# Reshaping a nanobody against a helical face of a monooxygenase

The site posed a mixed chemical problem: its helices carry exposed hydrophobic side chains, flanked by acids at one end and bases at the other. A binder has to cover the greasy patch without burying those charges unpaired. The target was an antibiotic biosynthesis monooxygenase from Nitrososphaeria, possibly a single domain of it, and the binder was a nanobody. All structures and binding effects here were computed, and none was measured in a laboratory.

Target: MEKTNENSSFRVLATLEAKSESRQELMDFLVSLVIPARKEEGNISYDLYRSTQNPNEFLFDEVWRTKGDFDRHYDSLKSQNNRERVRGLLAKPLEINTYLRVTE

Starting nanobody: QVQLQESGGGLVQAGGSLRLSCTYSGQTYGIPLFGWFRQAPGKERETVATITRRLGFTQYADAVKGRFTISRDNAKDTVYLEMNSLKPEDTAVYYCASLRVTEYGDLYFNWGQGTQVTVSS

The predicted pose of the binder on its target:
Amino acid sequence: MEKTNENSSFRVLATLEAKSESRQELMDFLVSLVIPARKEEGNISYDLYRSTQNPNEFLFDEVWRTKGDFDRHYDSLKSQNNRERVRGLLAKPLEINTYLRVTE
Amino acid sequence: QVQLQESGGGLVQAGGSLRLSCTYSGQTYGIPLFGWFRQAPGKERETVATITRRLGFTQYADAVKGRFTISRDNAKDTVYLEMNSLKPEDTAVYYCASLRVTEYGDLYFNWGQGTQVTVSS
């Protein structure tokens, strides 16, 4: 049985910080992820932000129906041949934090 | 703004190959991404492959991975789609597109006129 529960949606906050010389290159790549992700099964929302405090910092705010939907998305990203080149654009390792909704 | 012109479509037998070209002209400032999309009769337009402007990061739809290759030639202002091992299911109008992020954060596509690809069995 498929587990679908609107009250237990799965939120992901992924933070990326570019090296200063690579900010635009990283942003190109991050933008390229938005529309395909929004079309994936189980995606509720997928939004990209740039920090107002650090111009090299970007945030994905993602909401998925289930953790399994996010895991499938993340596995799909890992299967692309971009990870090593993207890692080279980052000042820090990618940070991923996940959350369950507490209030309505 | 930017103008996009596709070429290279046609009729090909299953298992065959085609190379599509998309020449772009005009202002490309603020365009992070180019791509190829396709629309078969009675279906929604779908992403085939995309390539980022500055470093050429690529992404492919699952249905075309391993068979199609997107590439760019910056000296010629051209984006290519090399299509190999074509199947009848690949029959569609193929569109070149650019994606711009506006100053308000909106995602805006600019589309070419399309080129027909027909794969016969």
């Amino acid at each position: 049985m498929e587990k679908t529960n609107e009250n237990s949606s799965f939120r992901v906050l992924a933070t990326l910080e570019a090296k200063s010389e690579s900010r635009q290159e990283l942003m190109d790549f991050l933008v390229s992820l938005v529309i395909p992700a929004r079309k994936e099964e189980g995606n509720i929302s997928y939004d990209l932000y740039r920090s107002t405090q650090n111009p090299n910092e970007f945030l994905f705010d993602e909401v998925w129906r289930t953790k399994g939907d996010f895991d499938r998305h993340y596995d799909s990203l890992k299967s692309q041949n971009n990870r090593e080149r993207v890692r080279g654009l980052l000042a820090k390792p990618l940070e991923i934090n996940t959350y369950l909704r507490v209030t309505e | 703004q930017v103008q996009l012109q596709e070429s290279g479509g046609g009729l090909v037998q299953a298992g065959g190959s085609l190379r599509l070209s998309c020449t772009y002209s005009g202002q490309t400032y603020g365009i992070p991404l180019f791509g190829w999309f396709r629309q078969a009769p009675g279906k929604e337009r779908e992403t085939v492959a995309t390539i980022t402007r500055r470093l050429g990061f690529t992404q492919y739809a699952d249905a075309v991975k391993g068979r199609f290759t997107i590439s760019r030639d910056n000296a010629k202002d051209t984006v290519y789609l090399e299509m190999n091992s074509l199947k009848p299911e690949d029959t569609a109008v193929y569109y070149c597109a650019s994606l711009r992020v506006t100053e308000y954060g909106d995602l805006y596509f600019n589309w070419g006129q399309g080129t027909q690809v027909t794969v016969s069995s």

Numbering is sequential along each chain, with no antibody scheme applied. A script chose the nanobody edits, applying each set to the incumbent, the best design up to that point.

## Step 1: Y108E

Y108, in CDR3, had no stable contact with the target. With glutamate there, predicted affinity rose, and this design became the incumbent. E108 made no lasting contact either, so the contacts leave the gain unexplained.

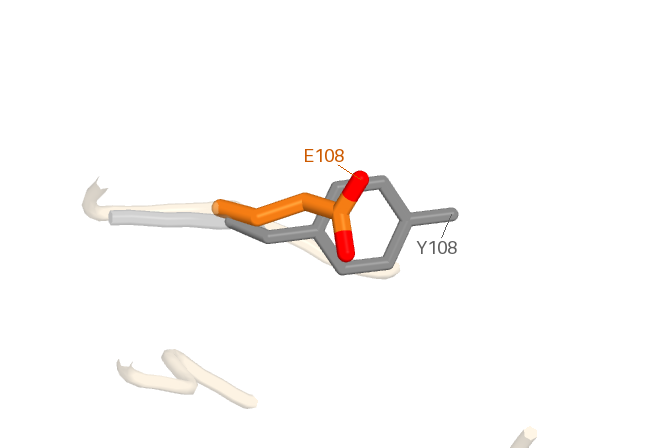
Y108E, with no target residue near enough to draw; close-ups show old side chains in gray, new ones in orange and target residues in blue. Only one of the repeated predictions is pictured each time, with dashes for its possible hydrogen bonds; the text counts only contacts that most of the models share.

## Step 2: P32L/R53K/L55G

P32 in CDR1 lay against target D28 and V31. In CDR2, R53 grazed target D28, while L55 contacted target E25 and L89 and hydrogen-bonded through its backbone to target R85. The variant came out far behind in the prediction, with no reliable placement on the target. Glycine may have cost packing and loosened CDR2, though any of the edits could be responsible.

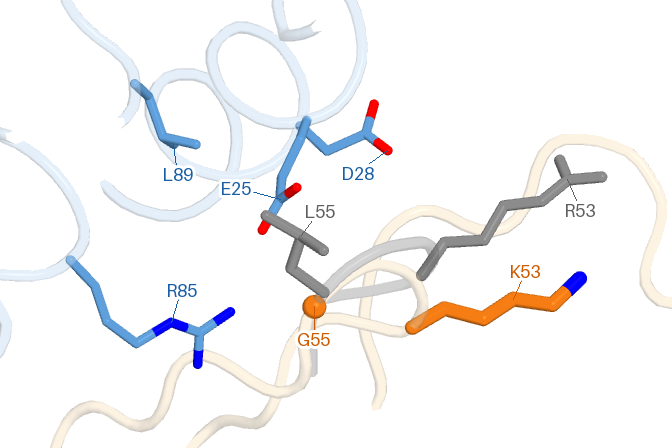
L55G and R53K near target E25, D28, R85 and L89.

## Step 3: V101L/L107S/F109E

In CDR3, V101 touched target V31, L107 covered target V34 and I35, and F109 also rested on I35. The edited nanobody was more likely to bind, by the model, and took over as incumbent.

The pose shifted. L101 spanned target V31, V34 and I35; S107 kept contact with I35 and hydrogen-bonded to target R38; E109 formed a salt bridge with target K39. Framework F37 also reached that lysine, while P32 and T52 lost their packing. Plausibly, one leucine now covered the hydrophobic patch while polar neighbours satisfied its basic rim, but the edits' shares cannot be separated.

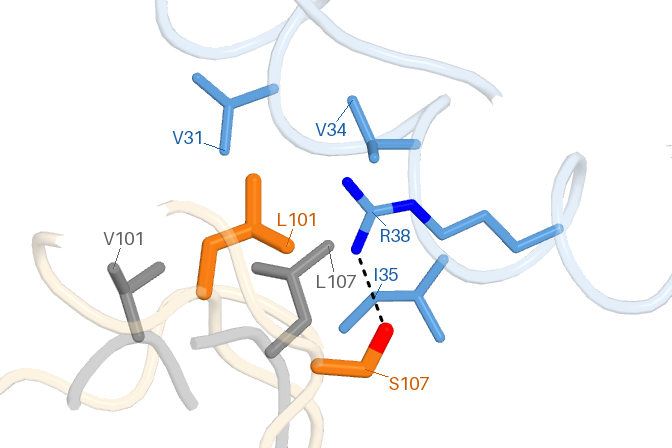
L107S and V101L beside target V31, V34, I35 and R38, with the old binder laid onto the new pose.

## Step 4: L33W/T52I/L55K

Binder L33 sat on target S32 and P36, T52 brushed target S32, and L55 contacted target E25 and R85. Predicted affinity fell sharply, and the edits were dropped. W33 lay on target V31, S32 and I35, I52 met target D28 and F29, and K55 kept leucine's contacts. M-shaped or not, the bulkier surface seemed to fit differently: binder L99 lost target I35, and framework D62 lost its hydrogen bond to target S76.

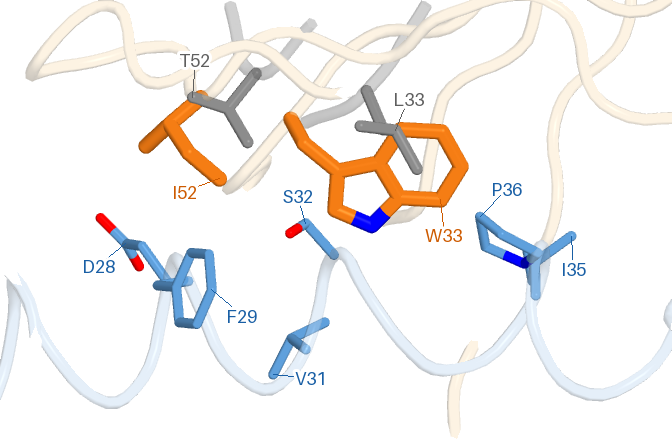
L33W and T52I among target D28, F29, V31, S32, I35 and P36.

## Step 5: F57L/Q59K/G105L

F57 in CDR2 nestled among target E25, F29, N82, R85 and V86. Q59 touched target L33 and Q80, and the G105 backbone hydrogen-bonded to target R38. By the model, this variant was much less likely to bind, and the incumbent stayed. No convincing complex emerged, perhaps because leucine underfilled the aromatic ring's niche or crowded the glycine position.

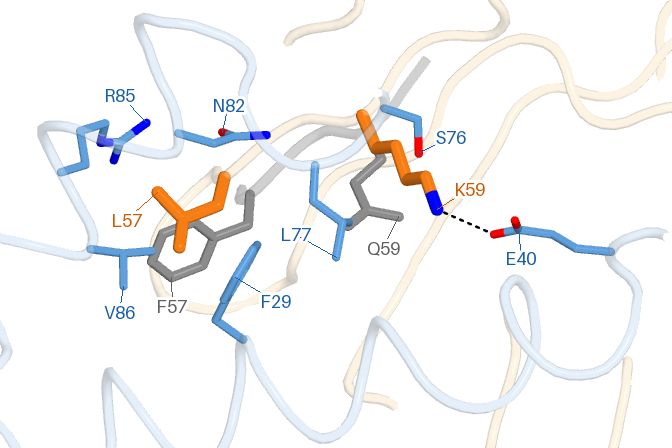
F57L and Q59K near target F29, S76, L77, N82, R85 and V86.

## Step 6: R54H/L101M/D106E

R54 formed a salt bridge with target D28, L101 covered the hydrophobic patch, and D106 skimmed target R38. The combination came out behind in the prediction and was set aside. M101 and E106 preserved their predecessors' contacts, but H54 made no stable one, and S107 lost its hydrogen bond to target R38. Either polar loss could have contributed.

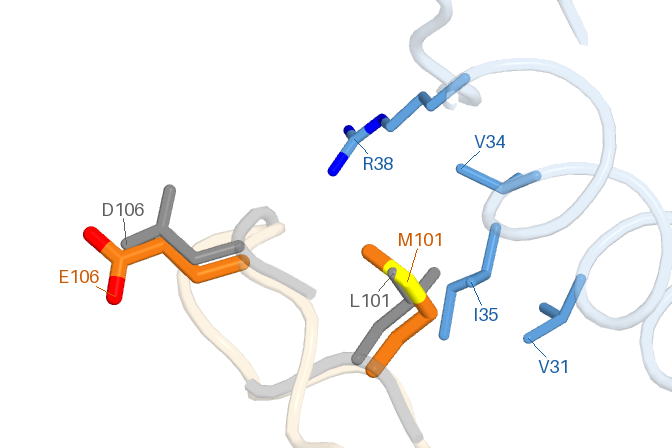
L101M and D106E beside target V31, V34, I35 and R38.

## Step 7: Y104E/D106R/E109F

Y104 had no persistent partner, D106 lay at the edge of target R38, and E109 paired with target K39. Predicted affinity dropped steeply, leaving the incumbent in place. The model could not settle on a pose. Removing acids and adding arginine beside the basic rim was probably unfavorable.

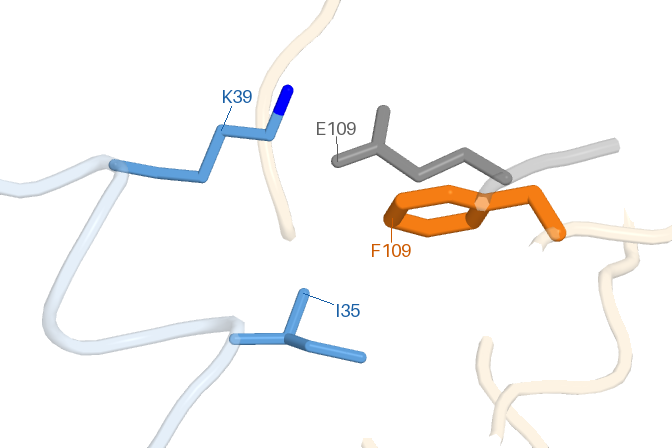
E109F beside target I35 and K39.

## Step 8: R54V/F57Y/E108Q

R54 paired with target D28, F57 occupied its niche by target F29 and V86, and E108 grazed target I35. This design finished far behind in the prediction and was discarded. With no trustworthy pose, the cause is uncertain, although burying a tyrosine hydroxyl could be costly.

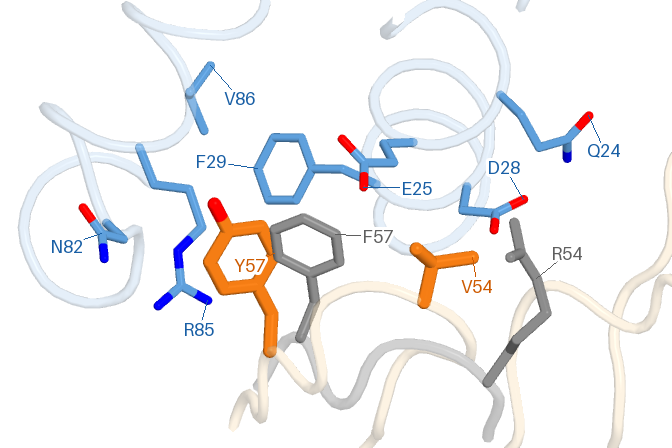
F57Y and R54V near target Q24, E25, D28, F29, N82, R85 and V86.

## Step 9: L99F

L99 in CDR3 rested on target I35. Phenylalanine made binding much less likely, by the model, and was rejected. The ring kept I35 and added target K39, yet S107 lost its hydrogen bond to target R38. The rigid bulk may have pushed the loop out of register.

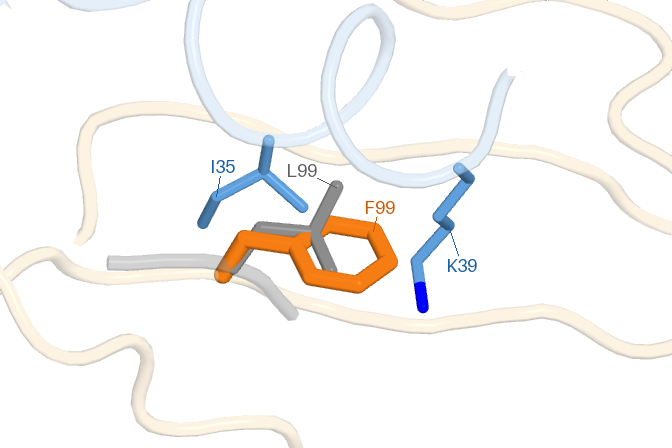
L99F beside target I35 and K39.

## Step 10: L33P

Binder L33 bridged target S32 and P36. With proline, predicted affinity fell, so leucine stayed. P33 touched target V31 and S32 but not P36. Despite some new packing elsewhere, L101 lost target I35 and F57 lost target E25, suggesting that leucine helped seat the neighbouring loops.

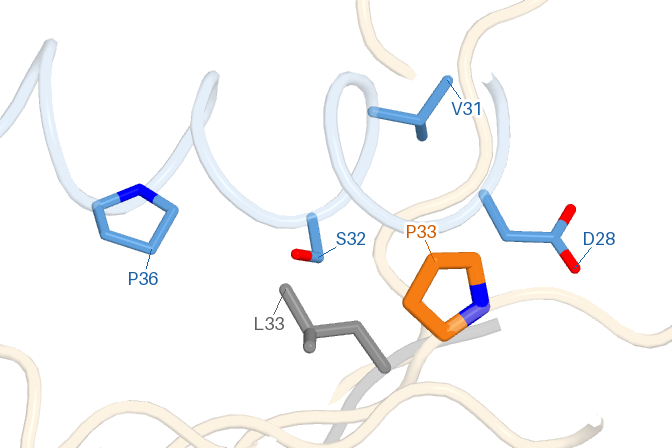
L33P near target D28, V31, S32 and P36.

## Step 11: G105R

G105 engaged target R38 through its backbone. The arginine variant came out well behind in the prediction and was not kept. R105 retained that bond and added a salt bridge to target D47, but the bond from S107 to R38 disappeared. A side chain here may distort the loop, a cost the new ion pair apparently could not repay.

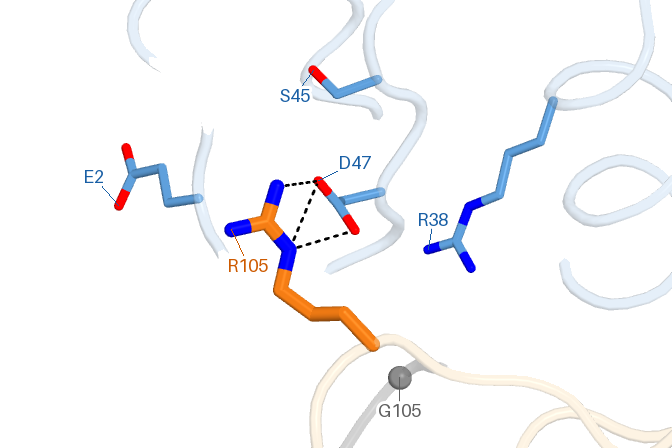
G105R with target E2, R38, S45 and D47.

## Step 12: L33Y

The leucine on target S32 and P36 was exchanged for tyrosine. The result was far less likely to bind, by the model, and the incumbent held. Y33 touched target V31 and S32, while L101 came off target V34 and I35. Like tryptophan and proline, tyrosine missed target P36, so leucine's particular shape seemed to matter.

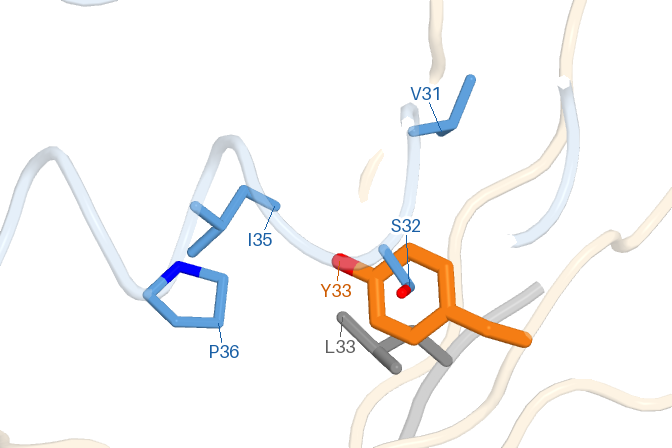
L33Y near target V31, S32, I35 and P36.

## Step 13: E109Y

E109 was the salt-bridge partner of target K39. Tyrosine lowered predicted affinity greatly and was abandoned. No dependable pose remained. This single edit suggests that the remodelled CDR3 relied on the acid, even though the starting design had accommodated an aromatic residue here.

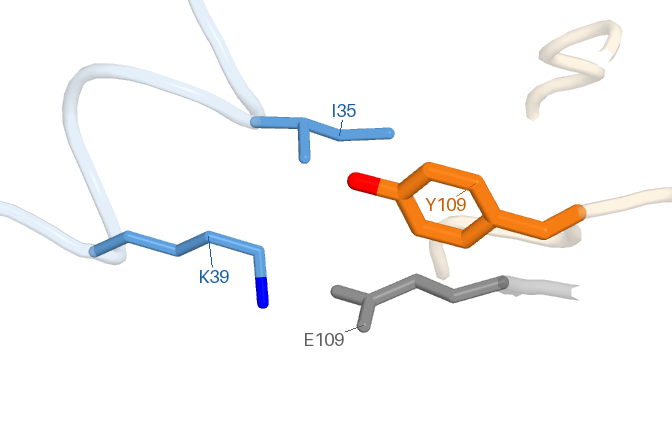
E109Y beside target I35 and K39.

## Step 14: R54A/L55F/G105R

R54 paired with target D28, L55 contacted target E25 and R85, and G105 bonded to target R38. The variant trailed far behind in the prediction and was dropped. In a shifted pose, neither A54 nor F55 held the target, R105 paired with target D75, and S107 lost target R38. G105R had been damaging alone, so this said little about the other edits.

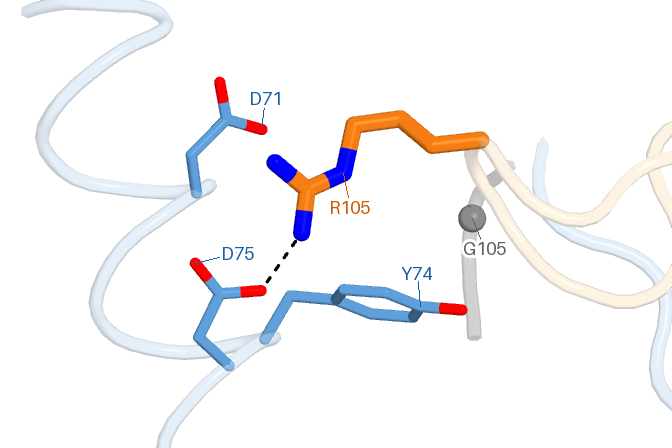
G105R near target D71, Y74 and D75, with the old binder laid onto the new pose.

## Step 15: R54Q/Q59L/E108W

R54 engaged target D28, Q59 lay on target L33 and Q80, and E108 brushed target I35. Predicted affinity fell a long way, and the incumbent remained. L59 added target S32, but Q54 and W108 made only glancing contacts. Both G105 and S107 lost their hydrogen bonds to target R38, which probably outweighed the extra packing.

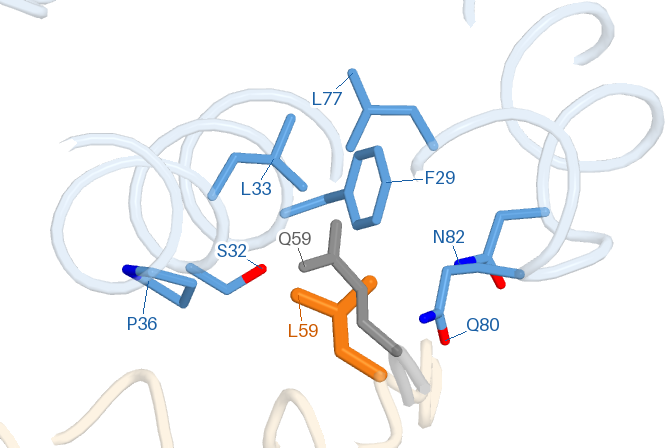
Q59L among target F29, S32, L33, P36, L77, Q80 and N82.

## Step 16: R100Q/G105A/D106G

R100 grazed target I35, G105 hydrogen-bonded to target R38, and D106 skimmed that arginine. Binding became much less likely, by the model, so none of the edits was retained. Q100 still grazed I35, but A105 only brushed R38, G106 lost contact, and the S107 hydrogen bond vanished. Moving the glycine along may have changed the loop's shape.

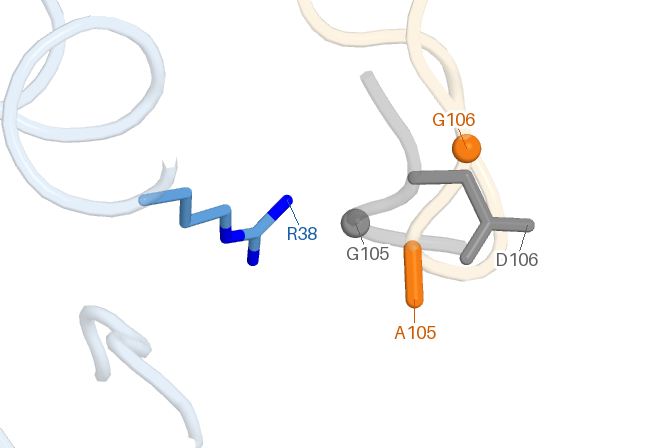
G105A and D106G beside target R38.

## Step 17: F34L/L55F/L99M

F34 in CDR1 had no stable target contact, L55 engaged target E25 and R85, and L99 rested on target I35. This design came out ahead in the prediction and became the incumbent.

F55 spread across target Q24, E25 and D28 while keeping the backbone bond to R85. T52 gained packing and a hydrogen bond with target D28 as R54 gave up its salt bridge, so that ion pair was evidently dispensable here. M99 stayed on target I35, and L34 remained out of contact. Broader CDR2 packing is a plausible explanation, though no edit was isolated.

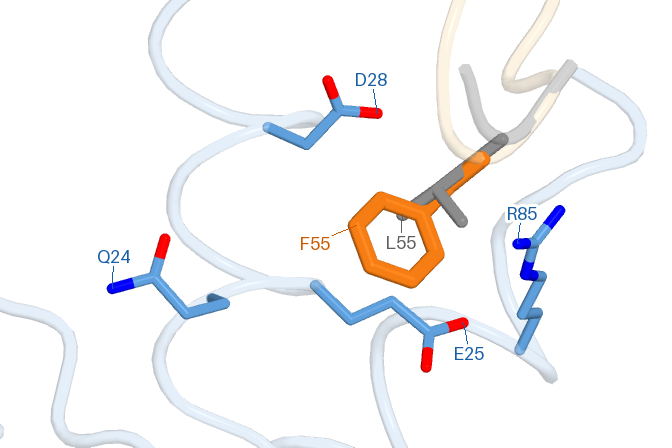
L55F beside target Q24, E25, D28 and R85.

## What this target wants

The best design came from step 17 and combined F34L/L55F/L99M/V101L/L107S/Y108E/F109E. It had a confidently modelled interface and finished far ahead of the starting nanobody in predicted binding.

Final nanobody: QVQLQESGGGLVQAGGSLRLSCTYSGQTYGIPLLGWFRQAPGKERETVATITRRFGFTQYADAVKGRFTISRDNAKDTVYLEMNSLKPEDTAVYYCASMRLTEYGDSEENWGQGTQVTVSS

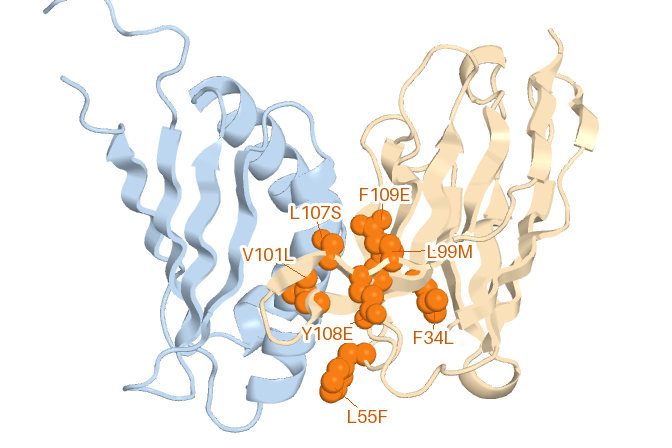
The final complex, with the target pale blue, the binder pale orange and side chains that differ from the start as orange spheres.

The predictions favor aliphatic side chains over the hydrophobic patch: L101 across target V31, V34 and I35, methionine or leucine at 99, and binder L33 on target S32 and P36. At the basic rim they favor an acid at 109 for target K39, with G105 and S107 hydrogen-bonding to target R38. Glutamate at 108 helped without an evident partner.

In CDR2, the favored design placed F55 across target Q24, E25 and D28, T52 on target D28, and F57 against target F29 and V86. Hydrogen bonds from T58, Y60, D62 and K65 secured the target stretch from S76 to N82. Support for these residues came from contacts and combined edits only.

The predictions argue against aromatics at binder positions 33, 99 and 109, proline at 33, and replacing G105. Added contacts did not make up for a disturbed CDR3: every modelled variant that lost the bond between S107 and target R38 came out behind.